Designing an antibody Fv against a Flavobacterium four helix bundle protein

The target was a four helix bundle protein from Flavobacterium: MKNSIVKDKSFVFAVRIVRLYQHISENKKEFILSKQLVRSGTSIGANICEALQAPSKKDFSNKMNISLKEAQETEYWLRLLFETNYLSEKEYQSVHSESIELIKILTSIIKTSRTNTD

The starting Fv, with its heavy chain (HC) and light chain (LC) each numbered sequentially, was: VH: EVQLVESGGGLVQPGGSLRLSCAASGFRLRKKDMNWVRQAPGKGLEWVGEIPRDSRRITTHYAESVKGRFTISRDDSKNSLYLQMNSLKTEDTAVYYCARFHPDTDLEGYTITDSAPWGQGTTVTVSS VL: DIVMTQTPLSLSVTPGQPASISCKSSQSLLDFLLVNYLNWVLQKPGQSPQRLIYEASNRDSGVPDRFSGSGSGTDFTLKISRVEAEDVGVYYCMQDLKPTTFGQGTKLEIK

Modelled complex:
Amino acid sequence: MKNSIVKDKSFVFAVRIVRLYQHISENKKEFILSKQLVRSGTSIGANICEALQAPSKKDFSNKMNISLKEAQETEYWLRLLFETNYLSEKEYQSVHSESIELIKILTSIIKTSRTNTD
Amino acid sequence: EVQLVESGGGLVQPGGSLRLSCAASGFRLRKKDMNWVRQAPGKGLEWVGEIPRDSRRITTHYAESVKGRFTISRDDSKNSLYLQMNSLKTEDTAVYYCARFHPDTDLEGYTITDSAPWGQGTTVTVSS
Amino acid sequence: DIVMTQTPLSLSVTPGQPASISCKSSQSLLDFLLVNYLNWVLQKPGQSPQRLIYEASNRDSGVPDRFSGSGSGTDFTLKISRVEAEDVGVYYCMQDLKPTTFGQGTKLEIK
Repeated sequence: MKNSIVKDKSFVFAVRIVRLYQHISENKKEFILSKQLVRSGTSIGANICEALQAPSKKDFSNKMNISLKEAQETEYWLRLLFETNYLSEKEYQSVHSESIELIKILTSIIKTSRTNTD
Repeated sequence: EVQLVESGGGLVQPGGSLRLSCAASGFRLRKKDMNWVRQAPGKGLEWVGEIPRDSRRITTHYAESVKGRFTISRDDSKNSLYLQMNSLKTEDTAVYYCARFHPDTDLEGYTITDSAPWGQGTTVTVSS
Repeated sequence: DIVMTQTPLSLSVTPGQPASISCKSSQSLLDFLLVNYLNWVLQKPGQSPQRLIYEASNRDSGVPDRFSGSGSGTDFTLKISRVEAEDVGVYYCMQDLKPTTFGQGTKLEIK
């Protein structure tokens, strides 16, 4: 259930990140930080999809941990874009809170994966 | 404790001026969009205006009913928000609230509801 | 300006029964991020307003789960599954896509 939820949420988030990238690059002519954002933000879901195909519990946990690191990087880029005035407060808080939620879910999935090592 | 406290309300004649203050405590106004909302006696809520967070390019937005007469300002060093009201009309009679609309979220993804307070309001009466 | 139209403007509900409030906007509240910038705000008697629902369907922390928001684009609904005495007050839908506007309010009373 958590795996299905995080897969769906990460895809919705990836779509939003792509649209944010298009907005910043096209309307604000920012192409460097926004490229970092789109790469990390879309990698969250990509690594979840790889984790769901993992042949072992160890490989699953490793891929989920990569996804978590991408979510943490994405949180950083969102904060930086906000502090440099590329995002309004409501835009930032909407996508940033979603990145926090993904970090929370991924952290929980990884913890559960570790505690089931009998 | 996160709080917003409005002050400066009172009785004023039509055509007069009044300045409302909103003091923030428990959080920094810096980097926050702030709003004024009013409520006429027995009526619903009406948005007055929004001053965006501190940035080089700031566009303050106003409701059509107050545009040109009201000015929102902020002093981040005093952690305060202001509403300058000029050319007041009887229809400006209301309770005026300052508010933060967008709360912070915690590391668990939950809204920190107390981080986006509304003040208790200050009453402005415009009457001959 | 985006006009917000609430129906009904007044509700009288027996405790324990459901309530439903509709809000229509004159234009879509879905932004380029695919977020509906629709909030529900409650003003209890003698109190300052407080937000209950943000982004159409997300409850703020501390809001009971008997409150639920739904809808997208121009049509939104707030539901209370079982009304309690503490739920009395005036409910506003509020858009903050830009610039912020409120619905007329819906007064909820217990009969």

All structures and outcomes described here were predicted by computation, and none was checked in the laboratory.

The first step combined LC Y37P and LC E55Y and was predicted to be very harmful compared with the starting design, the initial reference. LC Tyr37 in CDR-L1 had rested against target Lys90, and LC Glu55 in CDR-L2 had hydrogen-bonded to target Ser94. The variant could not be placed reliably on the target, so its contacts were unknown. Proline removes the aromatic ring and constrains the backbone, and tyrosine is much bulkier than glutamate, so either could have been responsible. Neither was kept.

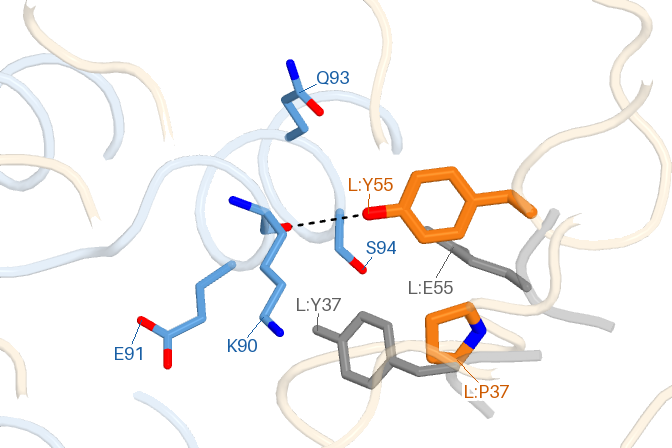
LC E55Y and LC Y37P, with old side chains in gray, new ones in orange, and target Lys90, Glu91, Gln93 and Ser94 in blue. Dashes in these pictures mark polar contacts in a single prediction; only those that persist from model to model count as bonds in the text.

Next came LC L33W with LC Y37H, also predicted to be severely harmful. LC Leu33 had made a backbone hydrogen bond to target Arg16 while fitting against target Leu20 and Glu91. No trustworthy binding mode emerged for the variant. Tryptophan may have been too large for that spot between helices, and histidine offered target Lys90 a smaller, more polar ring than tyrosine had. The reference stayed as it was.

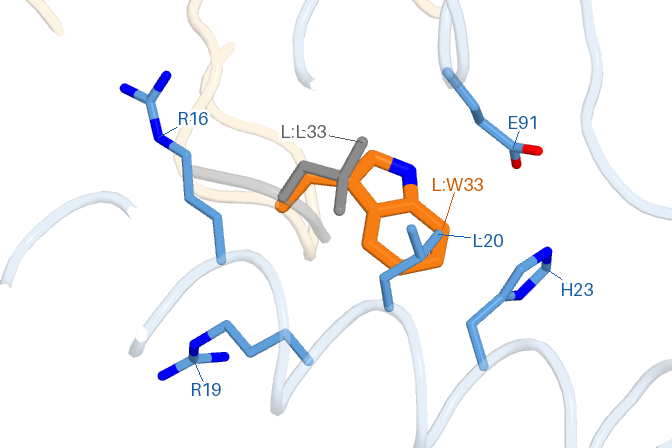
LC L33W beside target Arg16, Arg19, Leu20, His23 and Glu91.

Pairing HC P103S with LC F32T was predicted to do great harm, and both were discarded. HC Pro103 in CDR-H3 had only grazed target Gln93, whereas LC Phe32 had lain across target Arg19, Leu20, His23 and Glu91, with a backbone hydrogen bond to that arginine. Again the complex was too uncertain to read. A short threonine probably could not cover the same surface as the ring, although losing the proline might also have loosened CDR-H3.

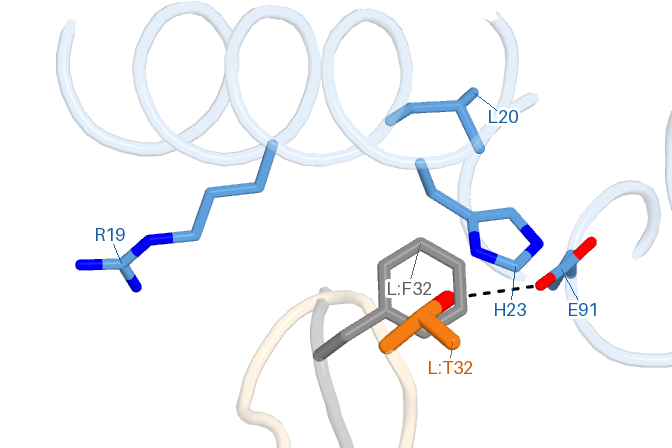
LC F32T with target Arg19, Leu20, His23 and Glu91.

HC D33Y and HC E108W together were predicted to be strongly harmful. HC Asp33 in CDR-H1 had formed a backbone hydrogen bond to target Glu89, despite the closeness of their negative charges, and HC Glu108 in CDR-H3 had formed one to target Lys104. Removing a repulsion should help in principle, but this variant had no dependable position on the target and was dropped. One or both large rings may have been hard to accommodate.

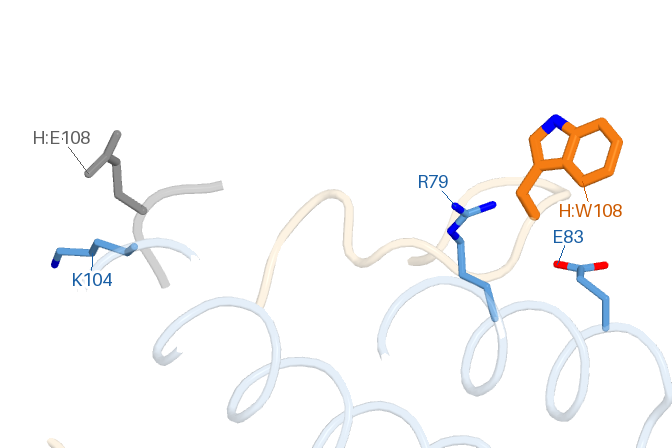
HC E108W, overlaid on the earlier design's pose, with target Arg79, Glu83 and Lys104.

The following step, HC R53K with HC R100K, was predicted to be harmful. Like the arginine before it, HC Lys53 in CDR-H2 hydrogen-bonded to target Asn85 and the backbone of target Phe82 and Leu87, and leaned on that phenylalanine. It also reached target Ser88. HC Lys100 in CDR-H3 preserved the salt bridge to target Glu89, and HC Tyr110 came against target Lys104. These contacts did not explain the setback, and both arginines were retained.

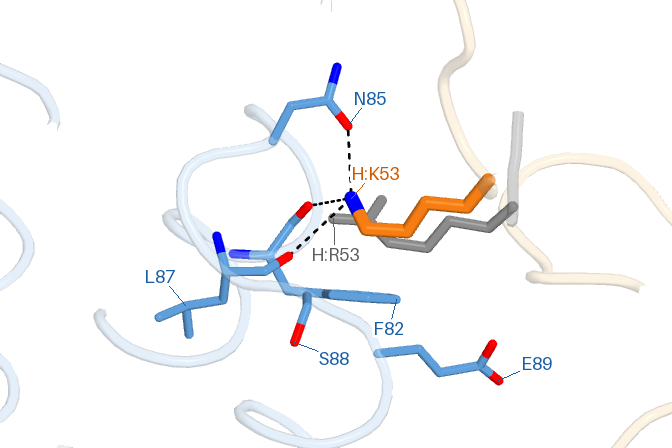
HC R53K near target Phe82, Asn85, Leu87, Ser88 and Glu89.

HC K31H plus HC Y110Q was predicted to be harmless, with no real gain. HC Lys31 in CDR-H1 had formed a salt bridge with target Glu83, but histidine only skimmed target Phe82, Glu83 and Glu89. HC Gln110 gave up the tyrosine's faint contact with target Lys104. Elsewhere, HC Arg53 lost its hydrogen bond to target Phe82, HC Arg100 lost its bridge to target Glu89, and HC Glu108 exchanged its backbone hydrogen bond with target Lys104 for a salt bridge. These polar contacts thus seemed fairly negotiable. The starting design remained the reference.

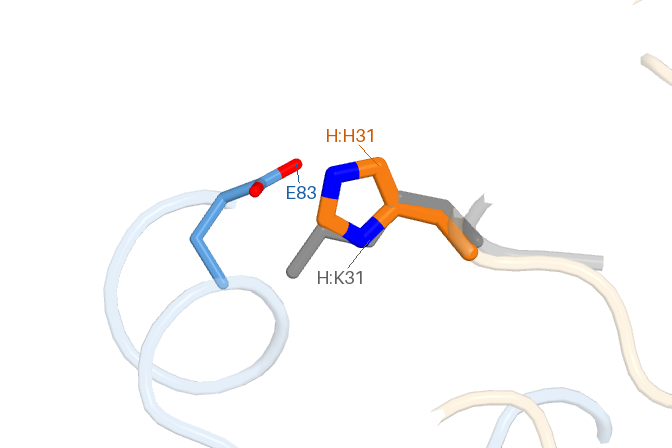
HC K31H and target Glu83.

For LC L33F with LC E55I, the prediction was very harmful. LC Phe33 kept the leucine's contacts and added target Arg19, while LC Ile55 touched target Ser94 without the former hydrogen bond. Farther away, CDR-H3 gained packing against target Gln93 and Ile100, but the HC Arg100 salt bridge disappeared, as did the backbone hydrogen bonds from HC Glu108 to target Lys104 and from LC Leu97 to target Lys90. Extra bulk at LC 33 or lost polarity at LC 55 may have shifted how the Fv sat. The pair was set aside.

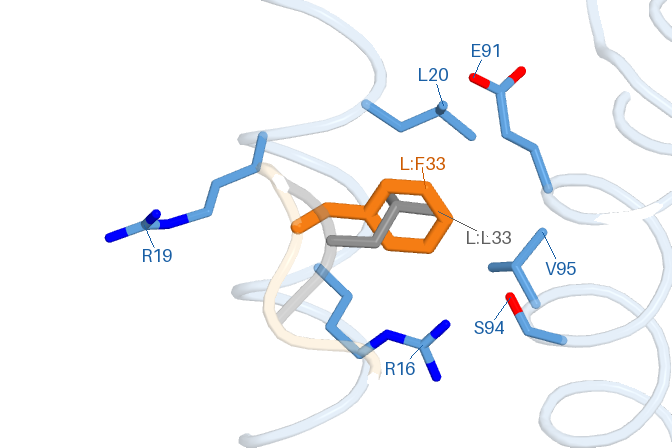
LC L33F among target Arg16, Arg19, Leu20, Glu91, Ser94 and Val95.

HC E108K together with LC F32Y was predicted to be helpful, and this variant became the reference. LC Tyr32 retained all of the phenylalanine's contacts and added a hydrogen bond to target Glu91, a natural use for a hydroxyl on a ring already beside a carboxylate. HC Lys108 had no persistent contact with the target, so the backbone hydrogen bond to target Lys104 was gone, and the HC Arg100 salt bridge was also lost. The new hydrogen bond was the most visible explanation, though this step did not separate the two substitutions.

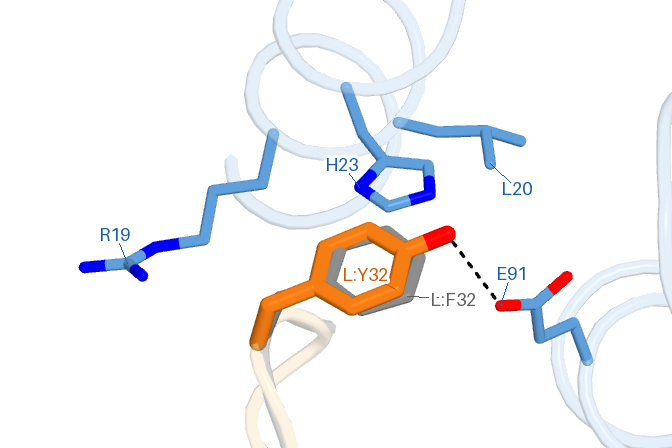
LC F32Y beside target Arg19, Leu20, His23 and Glu91.

On that background, HC H102L and the reversion LC Y32F were predicted to be harmful. HC Leu102 in CDR-H3 lay against target Glu89 and Lys90 as the histidine had, while LC Phe32 kept its packing but lost the hydrogen bond to target Glu91. Salt bridges appeared from HC Arg100 to target Glu89 and from LC Asp96 to target Lys90, without rescuing the variant. The result fitted a useful role for the tyrosine hydroxyl, although it did not exclude a cost from the leucine. The reference was unchanged.

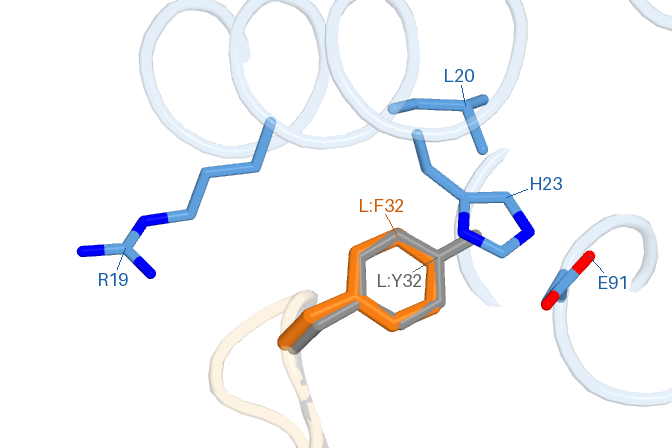
LC Y32F with target Arg19, Leu20, His23 and Glu91.

The step combining HC D54E and HC T111S was predicted to be neutral. HC 54 in CDR-H2 only brushed target Asn85 with either acid, and neither threonine nor serine at HC 111 engaged the target consistently. Conservative changes at the margin presumably had little to disturb, and they were not carried forward.

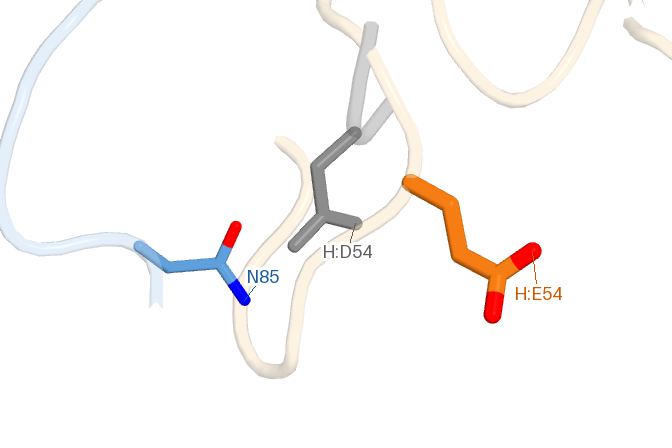
HC D54E next to target Asn85.

HC H102L was then paired with LC Y37W, a combination predicted to be helpful. The leucine again matched the histidine's contacts with target Glu89 and Lys90. Where LC Tyr37 had rested on target Lys90, tryptophan spanned both that residue and target Glu91, although LC Asp31 now sat close to the like charge of this glutamate. The broader indole plausibly covered more of the aliphatic stems of these charged side chains. That made it the likelier source of the gain, but it was never tried alone. Both substitutions entered the new reference.

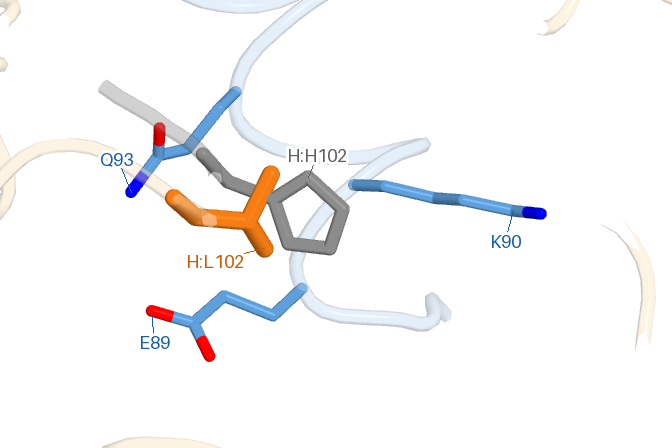
HC H102L near target Glu89, Lys90 and Gln93.

HC K31N with HC T111H was predicted to be harmless but no better, and was not adopted. HC Asn31 replaced the salt bridge to target Glu83 with a hydrogen bond, HC 111 still had no lasting contact, and HC Arg100 regained its bridge to target Glu89. As with the earlier histidine, a positive charge at HC 31 appeared dispensable.

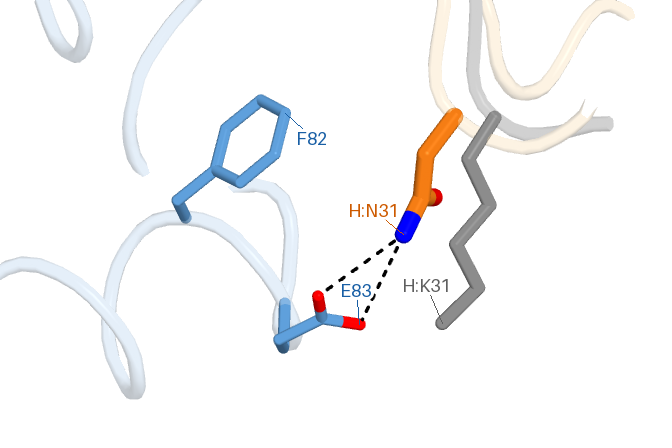
HC K31N with target Phe82 and Glu83.

Introducing HC R53Y and HC R57G was likewise predicted to be neutral, leaving the reference in place. HC Tyr53 kept the contact with target Phe82 and the hydrogen bond to the backbone of target Leu87. It lost the hydrogen bond to target Asn85 but lay along that residue and target Ser88 and Glu89. Glycine at HC 57 removed only a glancing contact with target Asn85. HC Arg30 took over the salt bridge to target Glu83 as HC Lys31 turned to target Phe82, and target Glu91 lost both its contact with LC Trp37 and its closeness to LC Asp31. Gains and losses may have roughly cancelled.

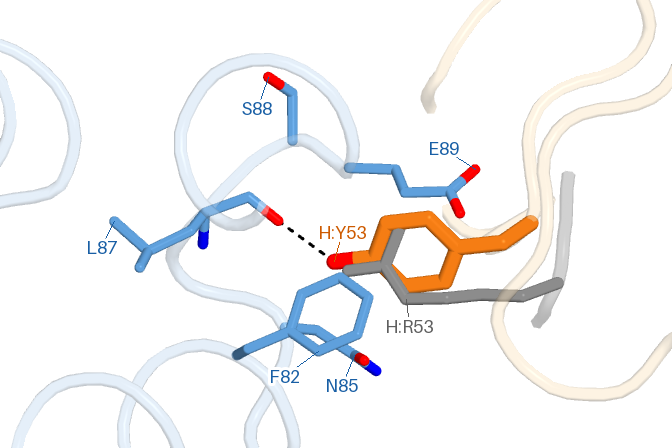
HC R53Y beside target Phe82, Asn85, Leu87, Ser88 and Glu89.

HC L102V with LC Y32D was predicted to be harmful, and neither was kept. HC Val102 held on to target Glu89 and Lys90 and added target Gln93, though HC Pro103 lost its backbone hydrogen bond to that glutamine. LC Asp32 retained only the backbone hydrogen bond to target Arg19, giving up all the ring's packing and the hydrogen bond to target Glu91. LC Leu33 gained contact with target Arg19, and LC Asp31 no longer sat near target Glu91. Losing the aromatic cover was the most plausible cost, with the valine's share unresolved.

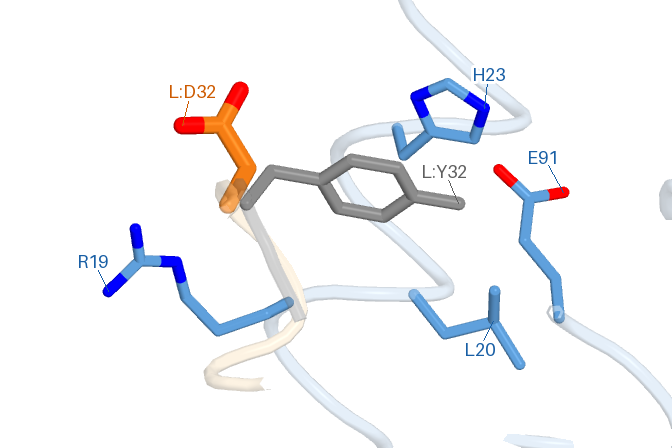
LC Y32D with target Arg19, Leu20, His23 and Glu91.

The best design overall carried HC H102L, HC E108K, LC F32Y and LC Y37W. It was predicted to be far better than the start, with a confidently modelled interface, and its sequence was: VH: EVQLVESGGGLVQPGGSLRLSCAASGFRLRKKDMNWVRQAPGKGLEWVGEIPRDSRRITTHYAESVKGRFTISRDDSKNSLYLQMNSLKTEDTAVYYCARFLPDTDLKGYTITDSAPWGQGTTVTVSS VL: DIVMTQTPLSLSVTPGQPASISCKSSQSLLDYLLVNWLNWVLQKPGQSPQRLIYEASNRDSGVPDRFSGSGSGTDFTLKISRVEAEDVGVYYCMQDLKPTTFGQGTKLEIK

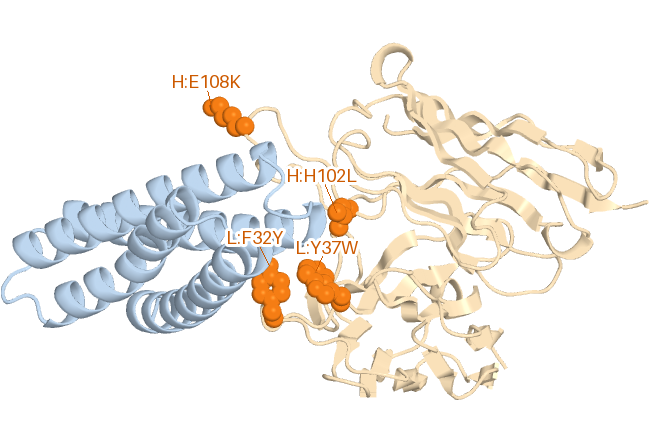
The whole final complex, with the target in pale blue, the binder in pale orange and the side chains that differ from the start as orange spheres.

Taken together, the predictions favored a binder whose CDR-L1 covered the helical surface around target Arg19, Leu20, His23, Lys90 and Glu91. They preferred an aromatic ring at LC 32, ideally tyrosine with its hydrogen bond to target Glu91, a medium aliphatic side chain such as leucine at LC 33, and a broad ring such as tryptophan at LC 37. Alongside these, the favored design had a polar partner for target Ser94 at LC 55, leucine at HC 102 against target Glu89 and Lys90, and arginine at HC 53 bonding to the loop around target Asn85 and Leu87, where tyrosine was also tolerated. HC 31, 54 and 111 were permissive, and the HC Arg100 salt bridge came and went without tracking the outcome.

The predictions disfavored variants with small polar residues at LC 32, aromatic bulk at LC 33, proline or histidine at LC 37, or tyrosine or isoleucine at LC 55. The same held for large rings at HC 33 and 108 together, and for lysines at HC 53 and 100 together. Because every step changed two positions, each single-residue preference remained an inference, best supported at LC 32.